Mutational analysis of a minibinder against a bacterial DUF3795 protein

The target was a bacterial DUF3795 domain-containing protein, with the sequence: MSRVVHLPAVGCRHYLSGRCDYEEILNPGYHGEYRCEVLLSLQELYDSFLTQADAFGLDESSASGIWEKRFRDMCREDTGCQGHEPGGMNQFPGCAHCLGDVCLLRLPECAGRCRNYTPKKRG

The starting design was a 66-residue minibinder: MSLRERALRKFQEALEKNGVDPFDNPDDFLFEVRRVAFKKLSGLFRSPIELKFAVILYEREYRRLR

Computed backbone of the complex, before any changes:
Amino acid sequence: MSRVVHLPAVGCRHYLSGRCDYEEILNPGYHGEYRCEVLLSLQELYDSFLTQADAFGLDESSASGIWEKRFRDMCREDTGCQGHEPGGMNQFPGCAHCLGDVCLLRLPECAGRCRNYTPKKRG
Amino acid sequence: MSLRERALRKFQEALEKNGVDPFDNPDDFLFEVRRVAFKKLSGLFRSPIELKFAVILYEREYRRLR
Repeated sequence: MSRVVHLPAVGCRHYLSGRCDYEEILNPGYHGEYRCEVLLSLQELYDSFLTQADAFGLDESSASGIWEKRFRDMCREDTGCQGHEPGGMNQFPGCAHCLGDVCLLRLPECAGRCRNYTPKKRG
Repeated sequence: MSLRERALRKFQEALEKNGVDPFDNPDDFLFEVRRVAFKKLSGLFRSPIELKFAVILYEREYRRLR
């Protein structure tokens, strides 16, 4: 029996290293299973910190300095993520699979061109 | 204005100055937010770490309002 051979999708706007970000772009945050858990927990801590800093009347400069110290201290700890792969960048968490708060490894696999195929825009 | 609101406003204004607008490119919006932030806005905040968390905070607010 013959099979339908899908056209290559590497030219698709939503193609990211064999994965597809279409659903995340269409419905940001709807798929909680796509998120980097390390960044999500740190995001919650940052948000809580800003609320506390406001309650204490800290100005922006003071709040920024305190957060930098707390963040630096937290960066010395192991994240515990098994999928972590160094990305060669100085940005926390230093993971090659991180895009904002999305983990590329948790996005759906691309099976080739589909009805959502959109050519990449020229620069 | 709260510290959260100031960070969000500062980031929003920088995005608009760089042509990132949800009404112009709704299908690409979050991709453009991430691309522009990390390629063009590295000096917007005191440090790159603050920029990264501001991006995440902004994307969370965007999702909450949807």

All structures and effects on binding are a model's predictions, plausible perhaps, but never measured.

The first mutant, S2G+R34Y+E59R, was predicted to bind about as well as the starting design, which remained the template. Binder Y34 lay against target G100, giving up the arginine's salt bridge to target D101. Meanwhile, E59R replaced a like charge near D101 with salt bridges to it and to target E24, so loss and gain may have cancelled. Binder position 2 only grazed target D54 either way.

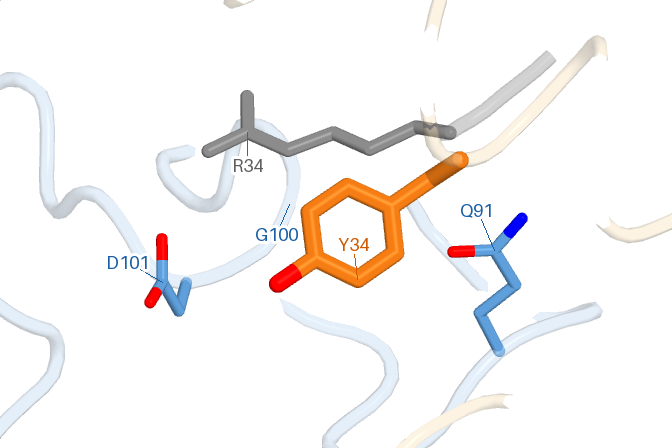
R34Y with target Q91, G100 and D101, the old binder overlaid on the new pose (old side chain gray, new orange, target residues blue). Here and below, any dashes link polar atoms that lie close in one sampled model; some don't hold up in repeat predictions, and the text doesn't count them.

S47G was expected to leave affinity unchanged. Serine and glycine in this binder loop both merely brushed target E68, suggesting that the serine contributed little.

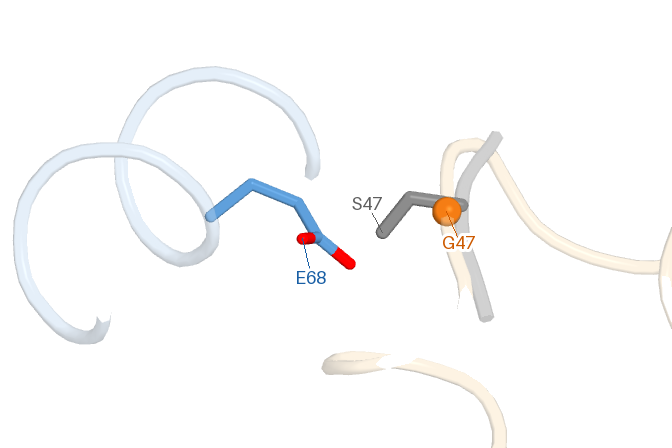
S47G beside target E68.

D28A was expected neither to help nor to hurt. The loop aspartate had formed salt bridges with target R13 and K121, whereas alanine made no lasting contact. Those bridges may have been worth little, or were offset by new ones elsewhere.

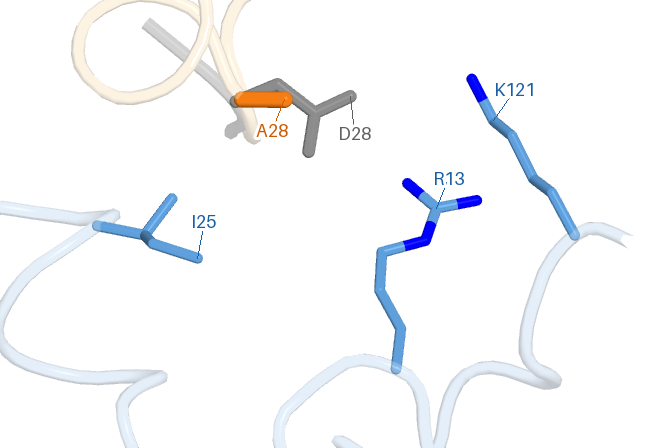
D28A with target R13, I25 and K121.

L3D was predicted to bind worse. In the binder's first helix, leucine had rested against target A53, D54 and E60; with aspartate, the binder could not be placed reliably. Putting a negative charge in place of a nonpolar group beside acidic residues was probably unfavorable.

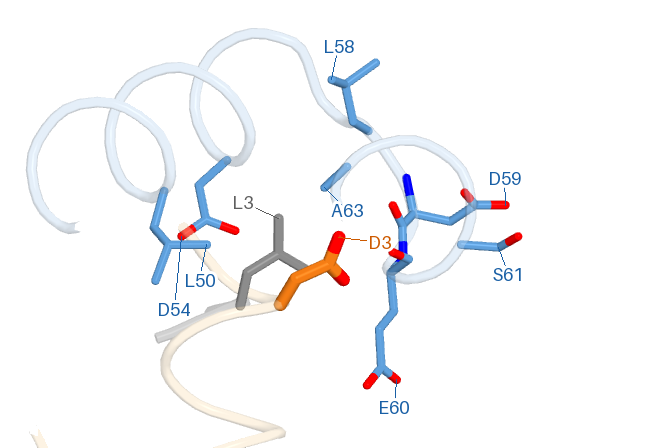
L3D overlaid on the template's pose, with target residues including L50, D54 and E60.

R46H was expected to enhance affinity greatly, and this mutant became the template. The loop arginine had touched target S64 and hydrogen-bonded to the backbone of target S61. Histidine instead nestled against target E60, S61 and S64, where a compact ring may fit better than a long, flexible chain. Binder R4 and I49 also gained contacts with target L50 and E68, respectively.

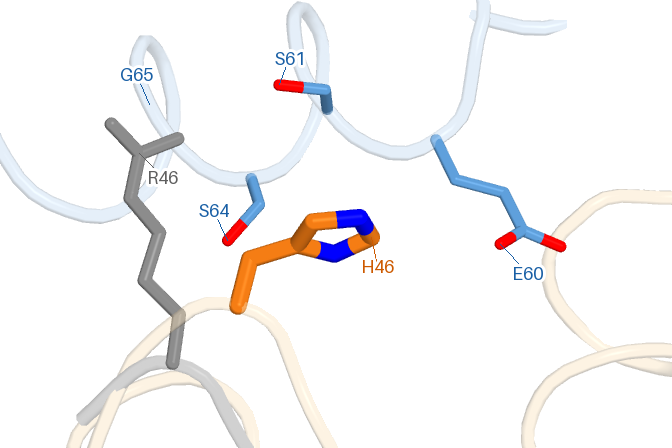
R46H with target E60, S61, S64 and G65.

E50D, in the third helix, was predicted to bind far worse. The shorter acid kept the hydrogen bond to target S64, while binder I49 lost contact with target R72. Holding that bond with less reach may have strained the fit, although the contacts hardly explain so large an effect.

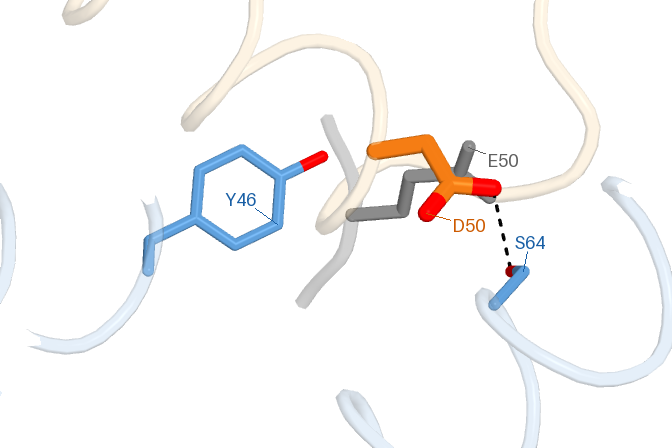
E50D with target Y46 and S64.

R4H+F38V+F53R was expected to hurt severely. No dependable binding arrangement emerged. In the template, binder F53 had sat among target L42, Y46, W67, F71 and F92, a hydrophobic cluster presumably ill suited to arginine. Binder R4 had formed a salt bridge with target D47 and hydrogen bonds to its backbone and to target T51, while binder F38 had no stable contact. Losing F53 or R4 seemed the likelier cause, but neither change was tested alone.

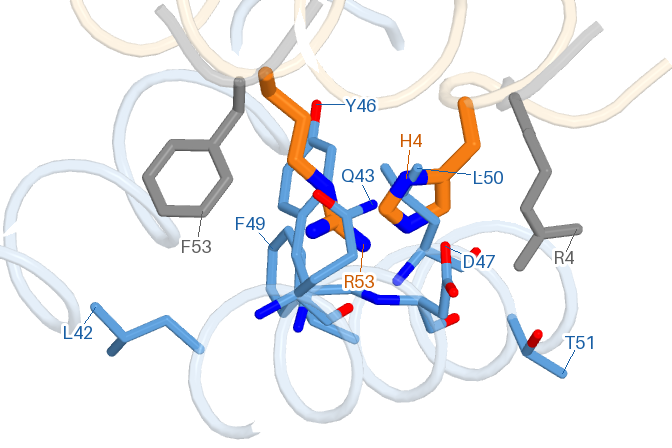
F53R and R4H overlaid on the template's pose, with target residues including L42, Y46, D47 and T51.

L57I was expected to reduce affinity. This third-helix leucine had only skimmed target D47, and isoleucine added faint contacts with target Q43 and Y46. Binder R4, however, lost its hydrogen bonds, and binder H46 parted from target E60, suggesting that the new shape disturbed interactions around it.

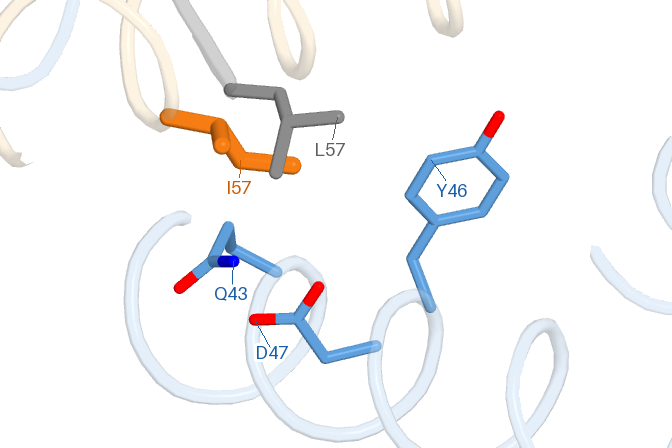
L57I with target Q43, Y46 and D47.

Much worse binding was predicted for L3I+F38Y+S47N. Binder I3 retained target A53 and D54 but lost E60, while binder Y38 and N47 reached target G100 and F71, respectively. The binder shifted, and its H46 also left target E60. The new contacts apparently did not compensate, though no single mutation could be blamed.

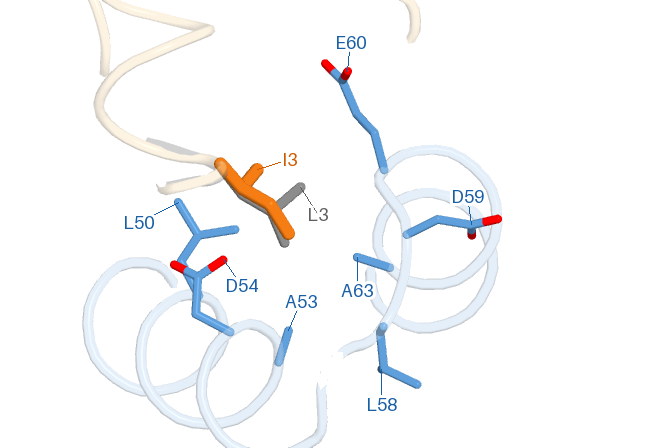
L3I with target residues including A53, D54 and E60.

L3I+D28R+R66Q was likewise expected to reduce affinity sharply. Binder I3 again missed target E60, D28R removed a salt bridge to target K121, and R66Q ended a glancing contact with target N27. The recurrence of L3I cast suspicion on isoleucine here without isolating its effect.

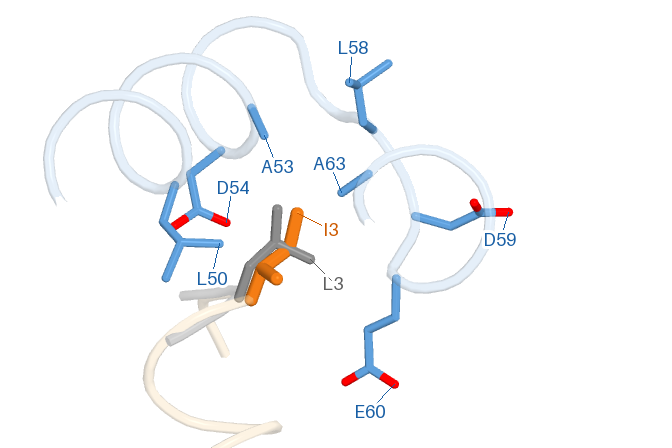
L3I with target residues including L50, D54, E60 and A63.

L57E was predicted to bind worse. Glutamate only brushed target Q43, the binder moved, and its H46 lost target E60 and S61. Repulsion from target D47 may have contributed, but since uncharged isoleucine was also expected to hurt, leucine's shape probably mattered.

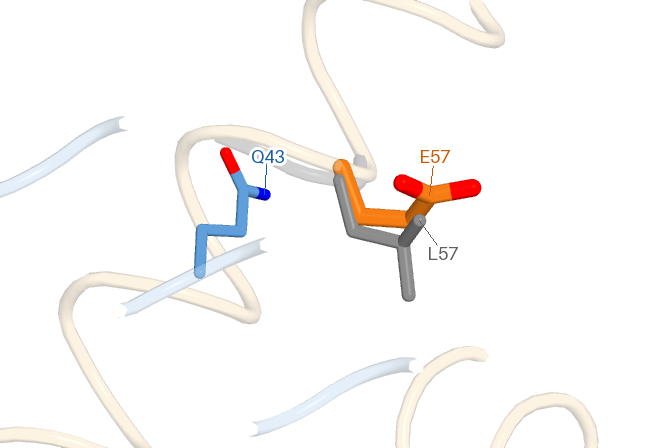
L57E beside target Q43, with the old binder overlaid on the new pose.

F38L was expected to make no appreciable difference. Neither side chain at this second-helix position engaged the target consistently, and the template was kept.

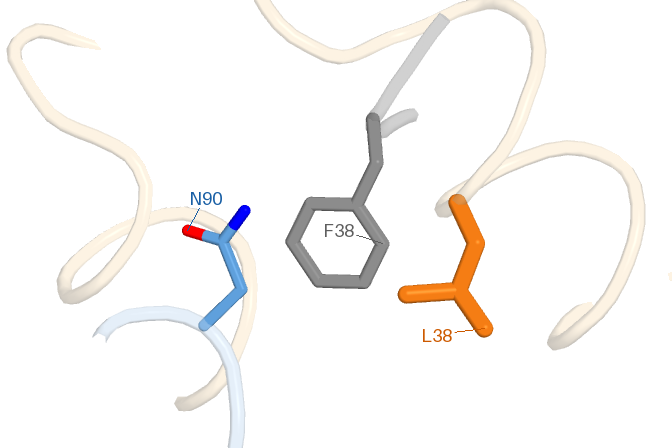
F38L with target N90.

R34K+A54V+I56M was predicted to bind far better, and all three mutations joined R46H in the template. In the second helix, binder K34 formed a salt bridge with target D101, where the previous template's arginine had lain against target G100. In the third, binder V54 lightly touched target Y46, and binder M56 added a backbone hydrogen bond to the existing contact with target Q43 while losing target F92. The pose changed, bringing binder R63 against target Y30. Charge pairing and a closer helix fit could both have helped, but their shares were not separable.

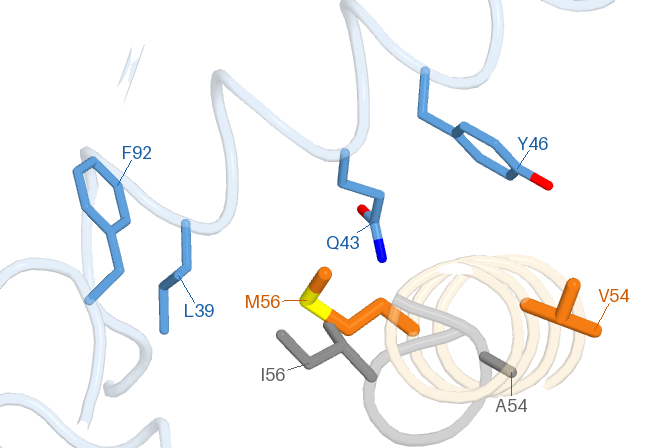
I56M and A54V with target L39, Q43, Y46 and F92.

R6Y+F29I+S47L was expected to hurt considerably. Binder Y6 still met target E60 but could not preserve the arginine's salt bridge, and F29I removed a marginal contact with target Y30. Binder L47 settled against target E68, which binder I49 lost, and binder H46 left target E60 and S61. Either the missing charge or the rearranged loop contacts could have been responsible.

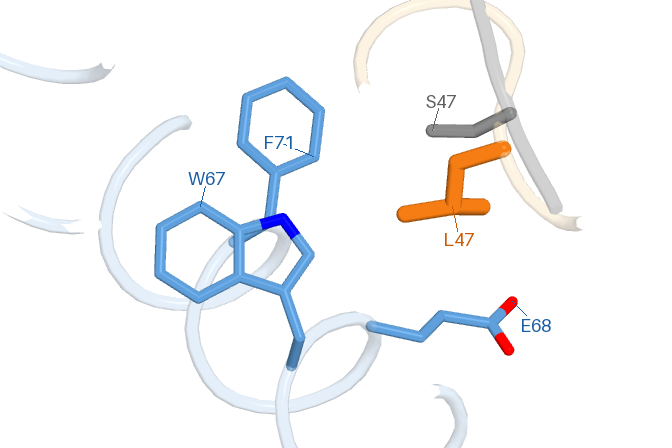
S47L with target W67, E68 and F71, the old binder overlaid on the new pose.

A large reduction in affinity was also expected from D27L+H46F+S47Y. The binder moved, and its F46 lay against target Y46 and W67 instead of the histidine's partners, target E60, S61 and S64. Binder Y47 scarcely reached target Y46, and D27L removed light contacts around target P28. Adjacent bulky rings may have been too much for the loop, although none of these mutations was examined separately.

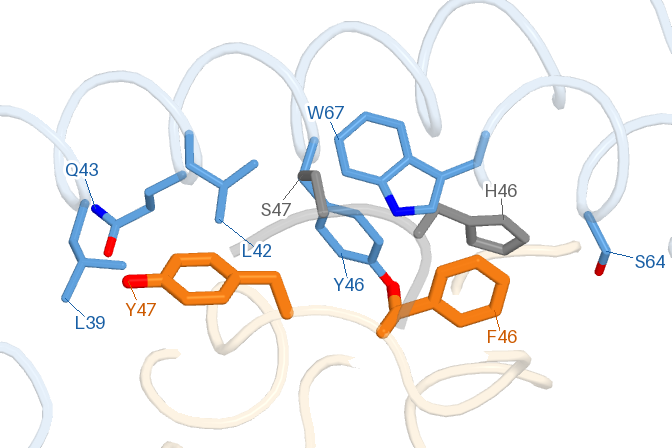
H46F and S47Y with target residues including Y46, S64 and W67, the old binder overlaid on the new pose.

I49V+M56L+R66Q was predicted to bind worse. Binder V49 kept target E68 and F71, binder L56 kept the interactions with target Q43, and binder position 66 remained without a regular partner. Binder R63 lost target Y30, but otherwise the contacts offered little explanation.

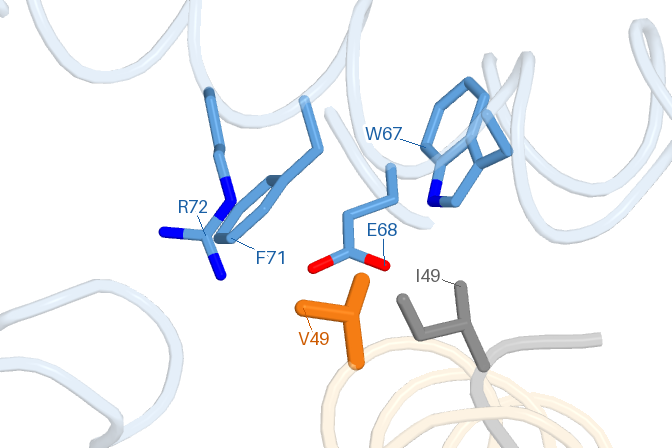
I49V with target W67, E68, F71 and R72.

The best design therefore carried R34K+R46H+A54V+I56M and was predicted to bind far better than the start, with a confidently modelled interface. Its sequence was: MSLRERALRKFQEALEKNGVDPFDNPDDFLFEVKRVAFKKLSGLFHSPIELKFVVMLYEREYRRLR

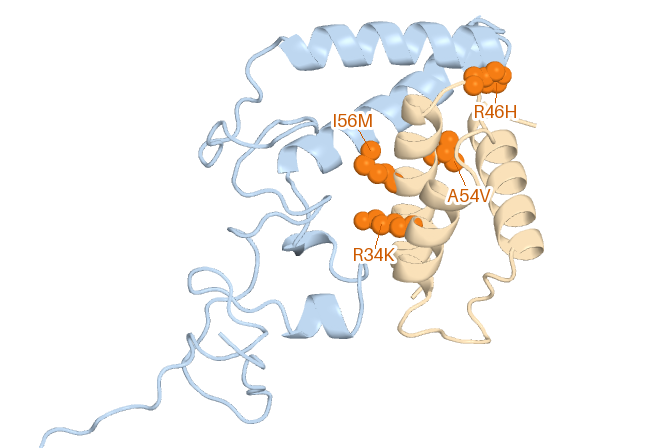
The final complex, with the target pale blue, the binder pale orange and side chains that differ from the start as orange spheres.

Overall, the predictions favored a binder that set an aromatic F53 into the target's hydrophobic cluster of L42, Y46, W67 and F71, supported along the same binder helix by I49, V54, M56 and L57. They favored positive binder side chains facing the target's acids: R4 and R60 at D47, R6 at E60, and K34 at D101. Many of these preferences rested on combined mutations or on contacts alone. Single mutations gave firmer support to histidine at binder position 46 against target E60, S61 and S64, glutamate rather than aspartate at 50 facing target S64, and leucines at 3 and 57.

The predictions disfavored acids at binder positions 3 and 57 and even the conservative isoleucine at 57. Less certainly, they argued against isoleucine at 3, a charge at 53 and side chains larger than serine at 47, all seen only in combination. By contrast, alanine at 28, leucine at 38 and glycine at 47 were expected to be tolerated without improving binding.